Biochemist: The target is the ParE-like toxin of a type II ParDE toxin-antitoxin system from Paenibacillus.

Target sequence: MTNNRYTVLWSSHARVSLAHMQTFKVDPMNVFRRSKSILSSEPDNKAYGISDFPGFSFNGYAWTLVGNVVIVYKVDAAMHNVYVDACYFANSGNAHHIFWGIDPDEE

Starting nanobody, numbered sequentially along the chain: EVQLVESGGGLVQPGGSLRLSCAASGFTSTSYLDSWVRQAPGKGLEWIGRINALGSTNYNPSLESLVTISRDNSKNTLYLQMNSLRAEDTATYYCARLTPEFGPGGVLIKYYWGQGTTVTVSS

The predicted pose of the binder on its target:
């Protein structure tokens, strides 16, 4: 049995951003815990893509979607660490059903 | 103008194989996620799988042994390989692409559909 677990580390900036999402009916503890579970294994495979957007502070980071929250993270494979440095509320509509095979409201 | 165009559908015998294509054009972002879904006559959408911009794939567990998603970035084309086809695989198959826009006001998720290509599995 191999140990491929990554340690998922949320920056203070990202944690504050997540807490503010309660105004969008997001449960921040649920997203926090799920992000750690999801990204602790094969975090490169969990990415939707690598951010490359005009004026975005976290270009070069991977990103994924947990519920209606975009998680912006960087993988350090040598240290087995995932750094979550930002998150954003996103109106994902039917995106979970189309791209993850799940309804966002059932998360 | 962005566009996704599926092709490769048609009539195939049970047990046969088929490769569907989805040609993408007009997209400027390199940060995207692609998916295949299908809709059998009179049924809802069924998710088949996805492939991210890095080439990593994930599949519907019920279909995982029967399908493979790949992409040729030099041709901007997404593929769905289907094997051991049965009558229950008769459906219209769609590709979809998700692209986010990050900005000061947050994230806007945009996604796009192809027109679909029909696969009929019949003897």
């Amino acid at each position: 049995m191999t140990n491929n677990r990554y340690t998922v580390l949320w920056s203070s900036h990202a944690r504050v951003s997540l807490a503010h999402m309660q105004t969008f009916k997001v449960d921040p503890m649920n997203v926090f815990r799920r992000s750690k579970s999801i990204l602790s294994s094969e975090p490169d495979n969990k990415a939707y893509g690598i951010s490359d957007f005009p004026g975005f502070s976290f270009n070069g980071y991977a990103w994924t979607l947990v519920g209606n929250v975009v998680i912006v993270y960087k993988v350090d494979a040598a240290m087995h660490n995932v750094y979550v440095d930002a998150c954003y509320f996103a109106n994902s509509g039917n995106a979970h059903h189309i791209f993850w095979g799940i309804d966002p409201d059932e998360e | 103008e962005v566009q996704l165009v599926e092709s490769g559908g048609g009539l195939v015998q049970p047990g046969g194989s088929l490769r569907l294509s989805c040609a993408a054009s007009g997209f400027t972002s390199t940060s995207y996620l692609d998916s295949w879904v299908r809709q059998a006559p009179g049924k809802g959408l069924e998710w088949i799988g996805r492939i991210n911009a890095l080439g990593s794939t994930n599949y519907n567990p019920s279909l995982e042994s029967l399908v493979t998603i790949s992409r040729d970035n030099s041709k901007n084309t997404l593929y769905l390989q289907m094997n051991s086809l049965r009558a229950e695989d008769t459906a219209t198959y769609y590709c979809a692409r998700l692209t986010p826009e990050f900005g000061p006001g947050g994230v806007l998720i945009k996604y796009y559909w192809g027109q679909g290509t029909t696969v009929t599995v019949s003897s």

Structural biologist: All structures and binding effects here are computed predictions, not measurements.

Biochemist: What does Y111I do? The binder's Tyr111, in CDR3, rests against target Ile98 and Phe99.

Structural biologist: Predicted binding is essentially unchanged, so the starting sequence remains the working design. Isoleucine touches target Ala95 and Phe99, apparently an adequate hydrophobic substitute, although binder Ser56 loses its hydrogen bond to target Asn45.

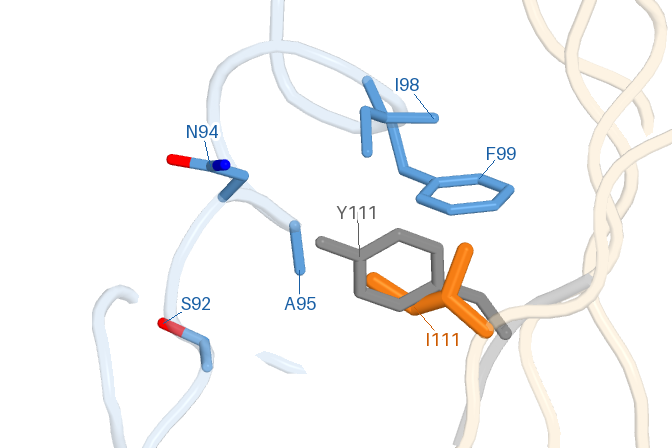
Y111I near target Ala95, Ile98 and Phe99, with the old side chain gray, the new one orange and target residues blue. Each close-up shows one of several predicted models, with close polar atoms joined by dashes; only those that persist from model to model count as bonds in the text.

Biochemist: And S35Q with V107K? In CDR1, Ser35 hydrogen-bonds to the target's Ile98 backbone and touches Phe99; in CDR3, Val107 meets target Val70, Tyr88 and Ala90.

Structural biologist: Predicted binding is weaker, with no reliable model of the complex. Glutamine may be too long, or lysine's charge may suit the hydrophobic patch poorly.

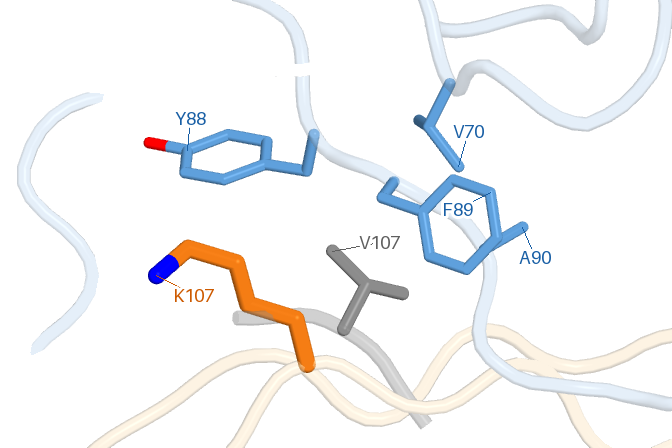
V107K near target Val70, Tyr88 and Ala90.

Biochemist: What about A53V with L98D? Ala53 in CDR2 grazes target Tyr48 and Gly49, while Leu98 in CDR3 lies against target Tyr48, Trp63 and Phe99.

Structural biologist: The pair is expected to hurt, and the binder's placement is uncertain. Burying a charge among aromatic rings is probably costly, though valine could contribute.

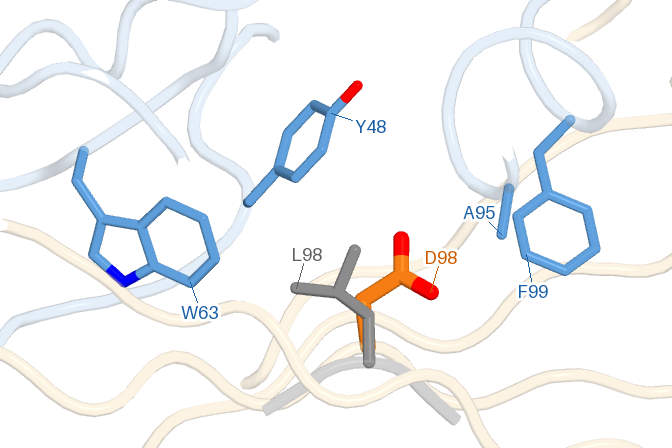
L98D among target Tyr48, Trp63 and Phe99.

Biochemist: Suppose L33I accompanies Y111E? Leu33 in CDR1 contacts target Tyr48 and Phe99, and binder Tyr111 shares that phenylalanine.

Structural biologist: Predicted binding is reduced, with no trustworthy structure. Glutamate may be unwelcome beside target Ile98 and Phe99, but this variant cannot separate the replacements.

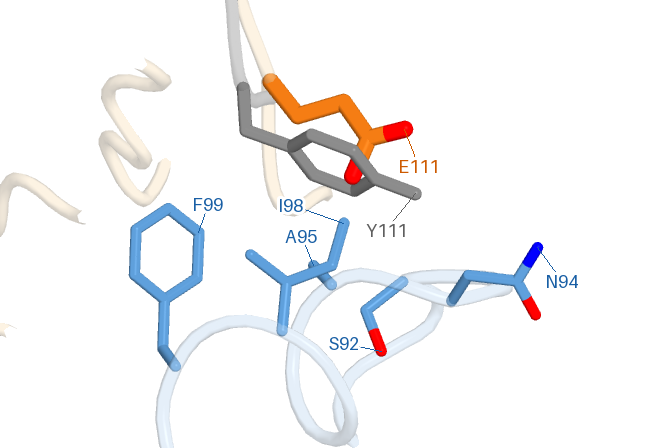
Y111E near target Ile98 and Phe99.

Biochemist: How do N52W and S56H fare in CDR2? Asn52 hydrogen-bonds to the target's Ala47 backbone, and Ser56 to target Asn45.

Structural biologist: They are expected to hurt. The new contacts are uncertain, but bulky rings could disrupt the hydrogen bonds these small polar residues make.

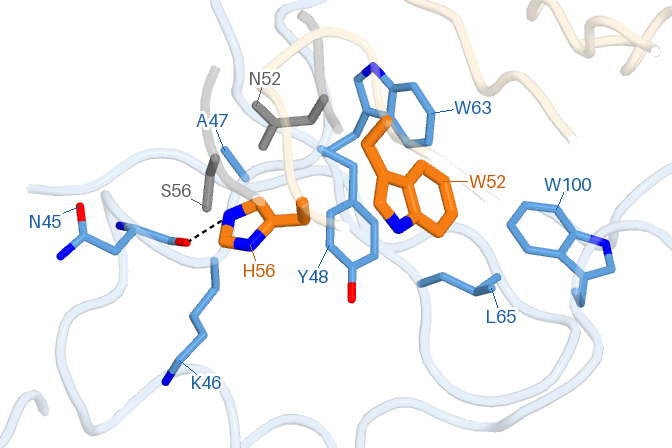
N52W and S56H near target Asn45, Ala47 and Tyr48.

Biochemist: And L33F with V107L? These enlarge the binder residues facing target Tyr48 and Tyr88, respectively.

Structural biologist: Predicted binding is weaker, and no dependable arrangement emerges. Both stay hydrophobic, so crowding at either site is plausible.

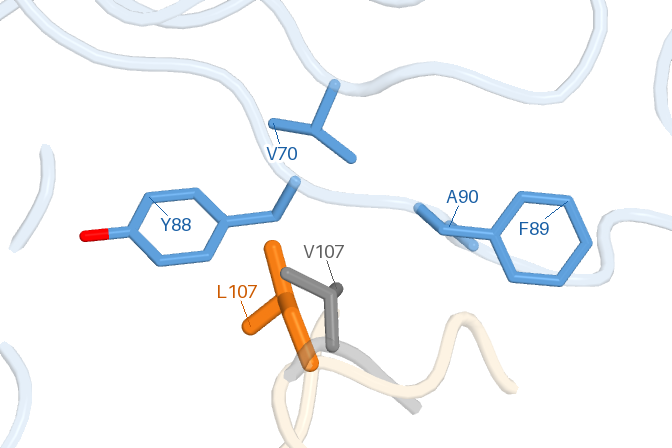
V107L beside target Val70, Tyr88 and Ala90.

Biochemist: What about S31N in CDR1? Ser31 hydrogen-bonds to the target's Ile50 backbone and Trp63, and touches its Phe53.

Structural biologist: Predicted binding is about the same, and the working design keeps serine. Asparagine retains those contacts except the Trp63 bond. A new backbone hydrogen bond between binder Val107 and target Phe89 may compensate.

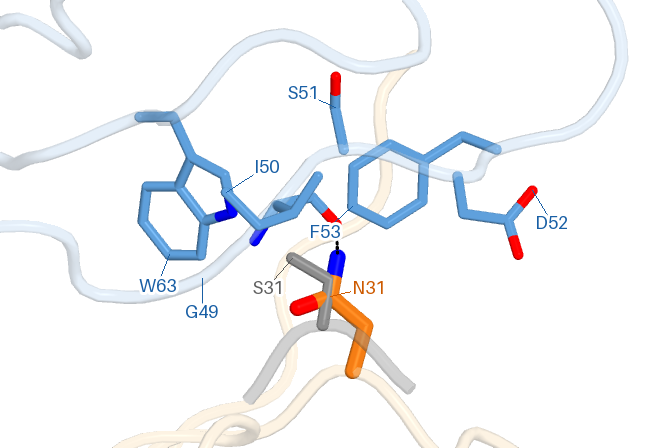
S31N near target Ile50, Phe53 and Trp63.

Biochemist: What does L33I do alone, where leucine meets target Tyr48 and Phe99?

Structural biologist: Predicted binding is improved, and this becomes the working design. Isoleucine keeps both partners, while binder Ala53 gains a backbone hydrogen bond with target Tyr48 and settles against Gly49. The different branching may let CDR2 sit closer. This also points to Y111E as the liability in the earlier pair.

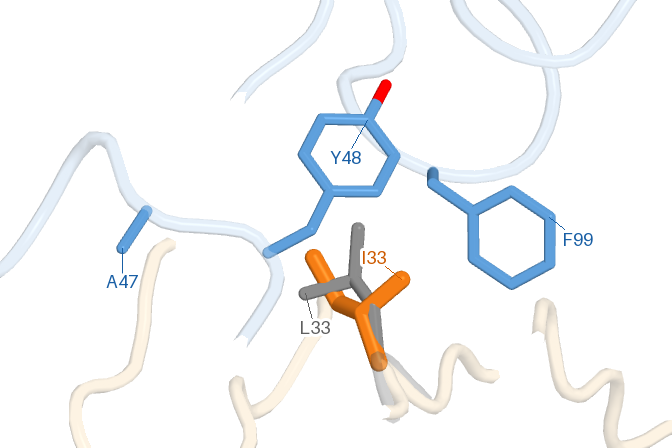
L33I beside target Tyr48 and Phe99.

Biochemist: How about S35W with L98V? Binder Ser35 bonds to the target's Ile98 backbone, and binder Leu98 meets its aromatic cluster.

Structural biologist: Predicted binding is much weaker, without a credible pose. Tryptophan may not fit serine's space, and valine may leave a gap beside the rings.

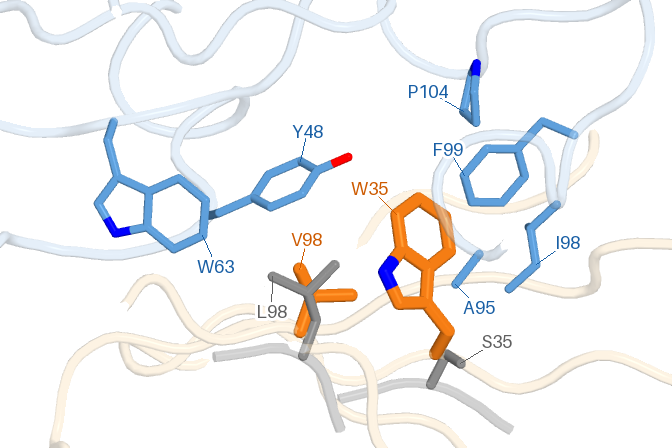
S35W and L98V near target Tyr48, Trp63, Ile98 and Phe99.

Biochemist: And L54F with L98I? Leu54 in CDR2 now touches target Asp44 and Ile50; binder Leu98 still faces the aromatic cluster.

Structural biologist: Predicted binding is greatly reduced, and the geometry is unresolved. Hydrophobicity is preserved, so shape probably matters at one or both positions.

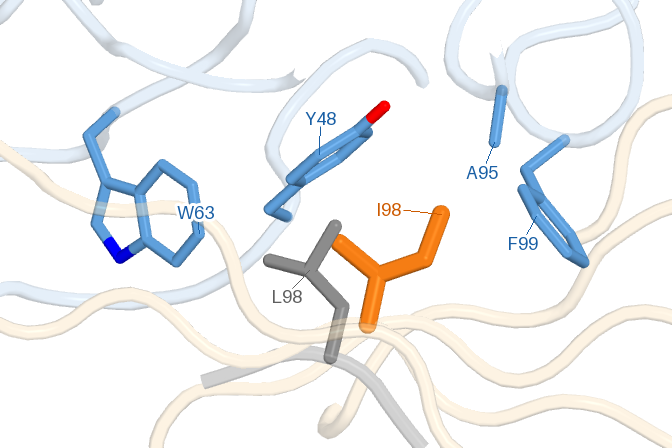
L98I among target Tyr48, Trp63 and Phe99.

Biochemist: What if L54D, at that same site, comes with F102Y? Phe102 in CDR3 nestles among target Phe53, Phe56, Val70 and Tyr88.

Structural biologist: This is expected to hurt badly. With no reliable structure, I can only suggest that aspartate repels target Asp44, or that tyrosine's hydroxyl is hard to bury.

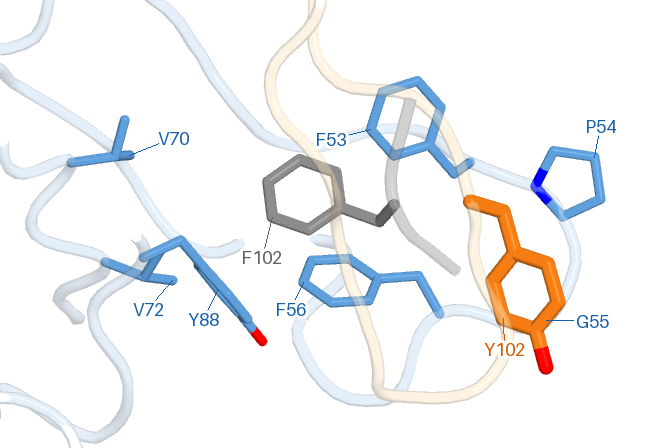
F102Y among target Phe53, Phe56, Val70 and Tyr88.

Biochemist: What about R50W in CDR2? Arg50 hydrogen-bonds to the backbone and side chain of target Asn45 and lies along its Phe99 and Trp100.

Structural biologist: Predicted binding is far weaker, and the binder cannot be placed with confidence. A rigid indole probably cannot reproduce arginine's combination of reach, packing and hydrogen bonding.

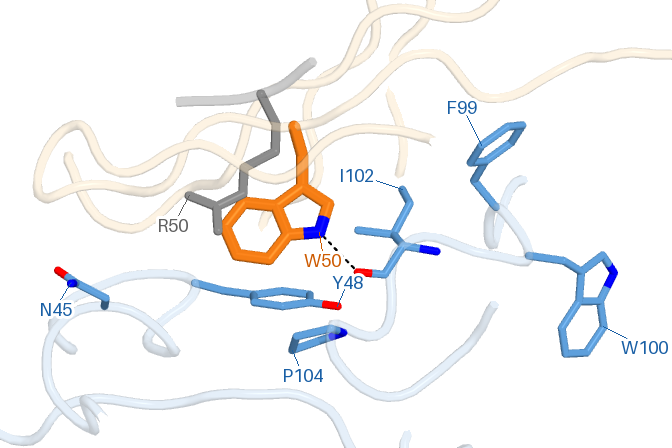
R50W near target Asn45, Phe99 and Trp100.

Biochemist: And N52D with L54I? Binder Asn52 bonds to the backbone of target Asp44 and Ala47, while Leu54 touches target Asp44 and Ile50.

Structural biologist: Predicted binding is reduced. Aspartate only grazes target Tyr48, and isoleucine only brushes Asn45. Binder Ser31 and Arg50 lose bonds to the target backbone, although other contacts form. Aspartate lacks asparagine's hydrogen-bond donor, which may explain part of the loss.

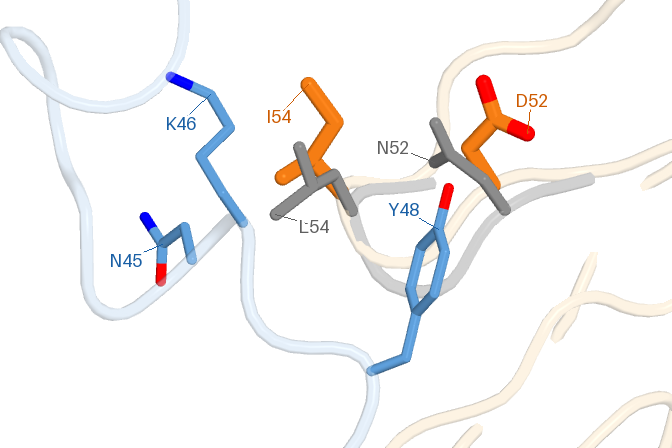
N52D and L54I near target Asn45, Lys46 and Tyr48, with the old binder laid onto the new pose.

Biochemist: What does A53V do by itself? Binder Ala53 now pairs its backbone with target Tyr48 and touches Gly49.

Structural biologist: It is expected to hurt. Valine still meets Gly49, but the backbone bond disappears, as does a bond from binder Arg50 to target Asn45. The added bulk probably pushes CDR2 outward.

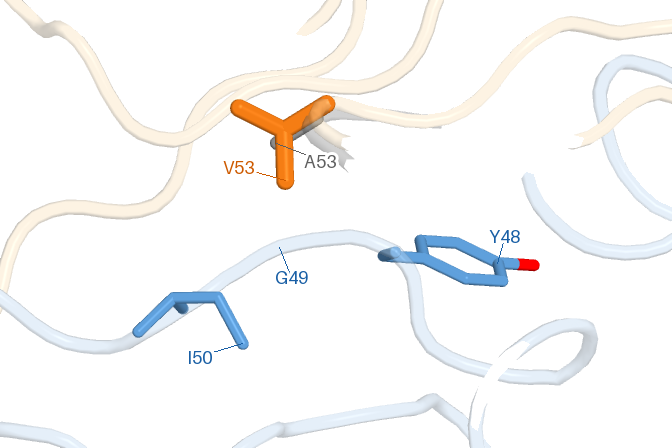
A53V beside target Tyr48, Gly49 and Ile50.

Biochemist: And I33V, shortening the side chain against target Tyr48 and Phe99?

Structural biologist: Predicted binding is weaker. Valine reaches both rings, but binder Arg50 rearranges its contacts and Ala53 loses its packing against target Gly49. Isoleucine's extra carbon may support that neighboring fit.

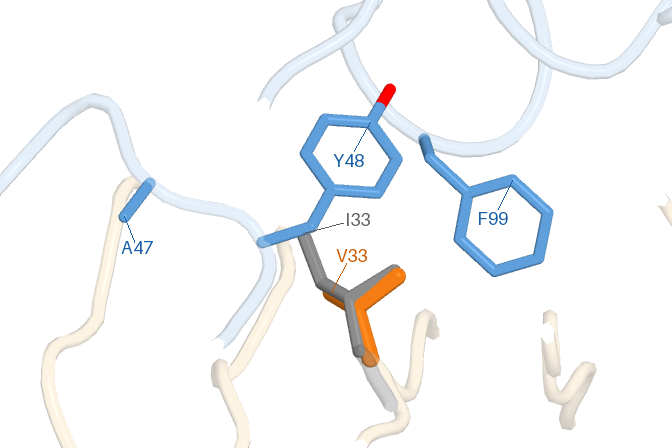
I33V beside target Tyr48 and Phe99.

Biochemist: What about S35L alone, where serine bonds to the target's Ile98 backbone?

Structural biologist: Predicted binding is reduced, with the pose left in doubt. Leucine's side chain cannot make that bond and, like glutamine and tryptophan, may be too large.

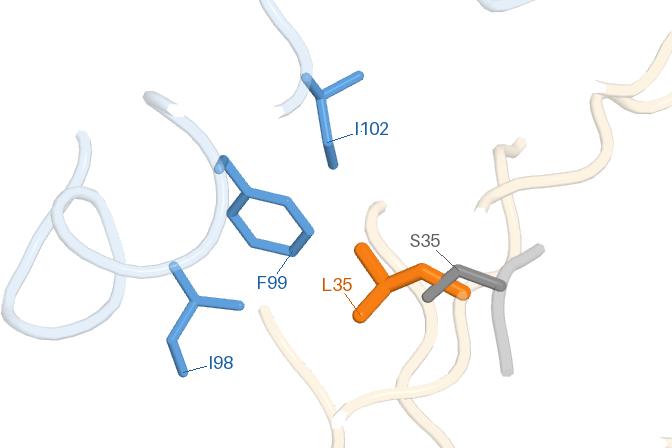
S35L near target Ile98 and Phe99.

Biochemist: How does S56F with P100A fare? Binder Ser56 bonds to target Asn45, and Pro100 in CDR3 touches target Phe53 and Trp63.

Structural biologist: Predicted binding is stronger, and both enter the working design. The new ring lies against target Asp44 and Asn45, while alanine keeps the Trp63 contact. Binder Asn52 gains a bond to the target's Asn45 backbone, and binder Glu101 and Phe102 reach target Phe53 and Ser51, respectively. Broader packing, a more flexible CDR3 or both could be responsible.

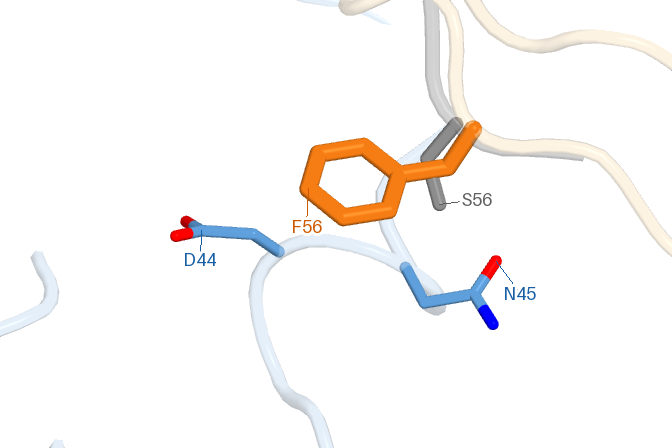
S56F beside target Asp44 and Asn45.

Biochemist: And L108R with I109L in CDR3? Leu108 has no consistent target contact, and Ile109 touches target Ala90.

Structural biologist: Predicted binding is improved, so both are carried forward. Leu109 reaches target Trp63, Leu65, Ala90 and Ser92, while Arg108 finds no regular partner. Leucine's wider reach is a plausible reason, but neither replacement is tested alone.

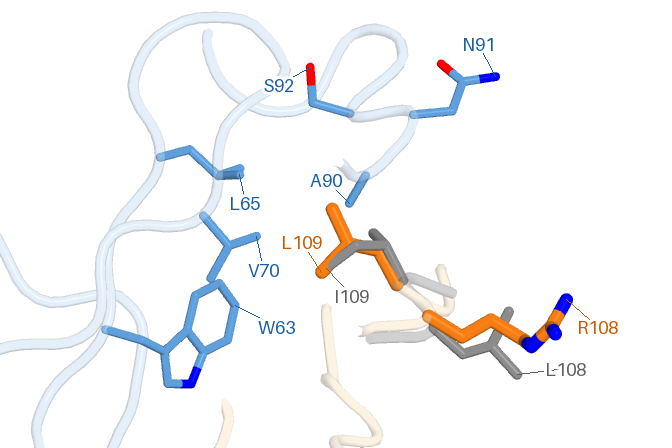
I109L and L108R with target Trp63, Leu65, Ala90 and Ser92.

Biochemist: What about I33M, where isoleucine meets target Tyr48 and Phe99?

Structural biologist: Predicted binding is effectively unchanged, so isoleucine stays. Methionine also reaches target Trp100, but binder Ala53 and Tyr111 lose packing against target Gly49 and Ile98, respectively, perhaps cancelling the gain.

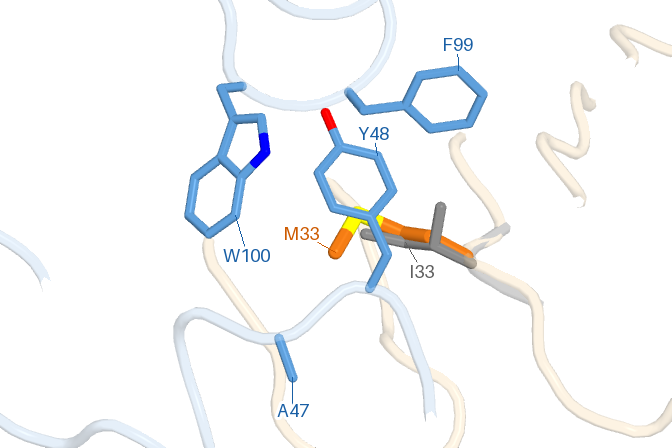
I33M near target Tyr48, Phe99 and Trp100.

Biochemist: Which design comes out best overall?

Structural biologist: The one carrying L33I, S56F, P100A, L108R and I109L. Its predicted binding is much stronger than the starting nanobody's, and its interface is modelled with confidence.

Its sequence: EVQLVESGGGLVQPGGSLRLSCAASGFTSTSYIDSWVRQAPGKGLEWIGRINALGFTNYNPSLESLVTISRDNSKNTLYLQMNSLRAEDTATYYCARLTAEFGPGGVRLKYYWGQGTTVTVSS

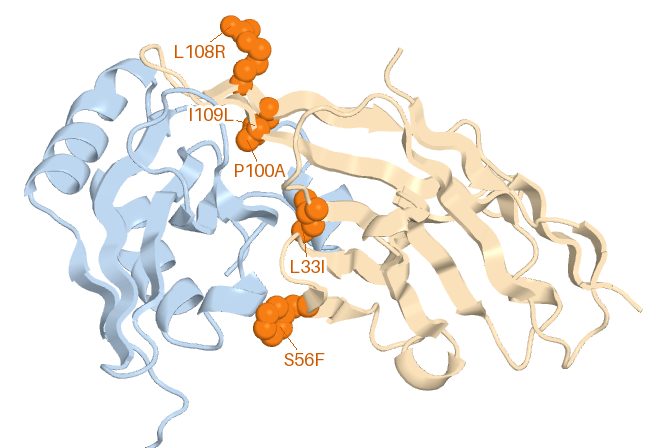
The whole final complex, with the target pale blue, the binder pale orange and side chains that differ from the start as orange spheres.

Biochemist: So what does this target want from a binder?

Structural biologist: The predictions favor closely fitted hydrophobic side chains against target Tyr48, Trp63 and Phe99: isoleucine or methionine at binder position 33, leucine at 98, and tyrosine or isoleucine at 111. Binder Phe102, Val107 and Leu109 cover the adjoining surface around target Leu65, Val70 and Tyr88.

They also favor hydrogen bonds to the target backbone, from binder serine or asparagine at 31, a small Ser35, a long Arg50, the amide of Asn52 and the backbone of a compact Ala53. In the binder, Phe56 with Ala100, and Arg108 with Leu109, are supported only as pairs.

They disfavor extra bulk at binder positions 35 and 53, tryptophan at 50 and valine at 33. Charges at the hydrophobic contacts also look best avoided, though that evidence comes entirely from paired replacements.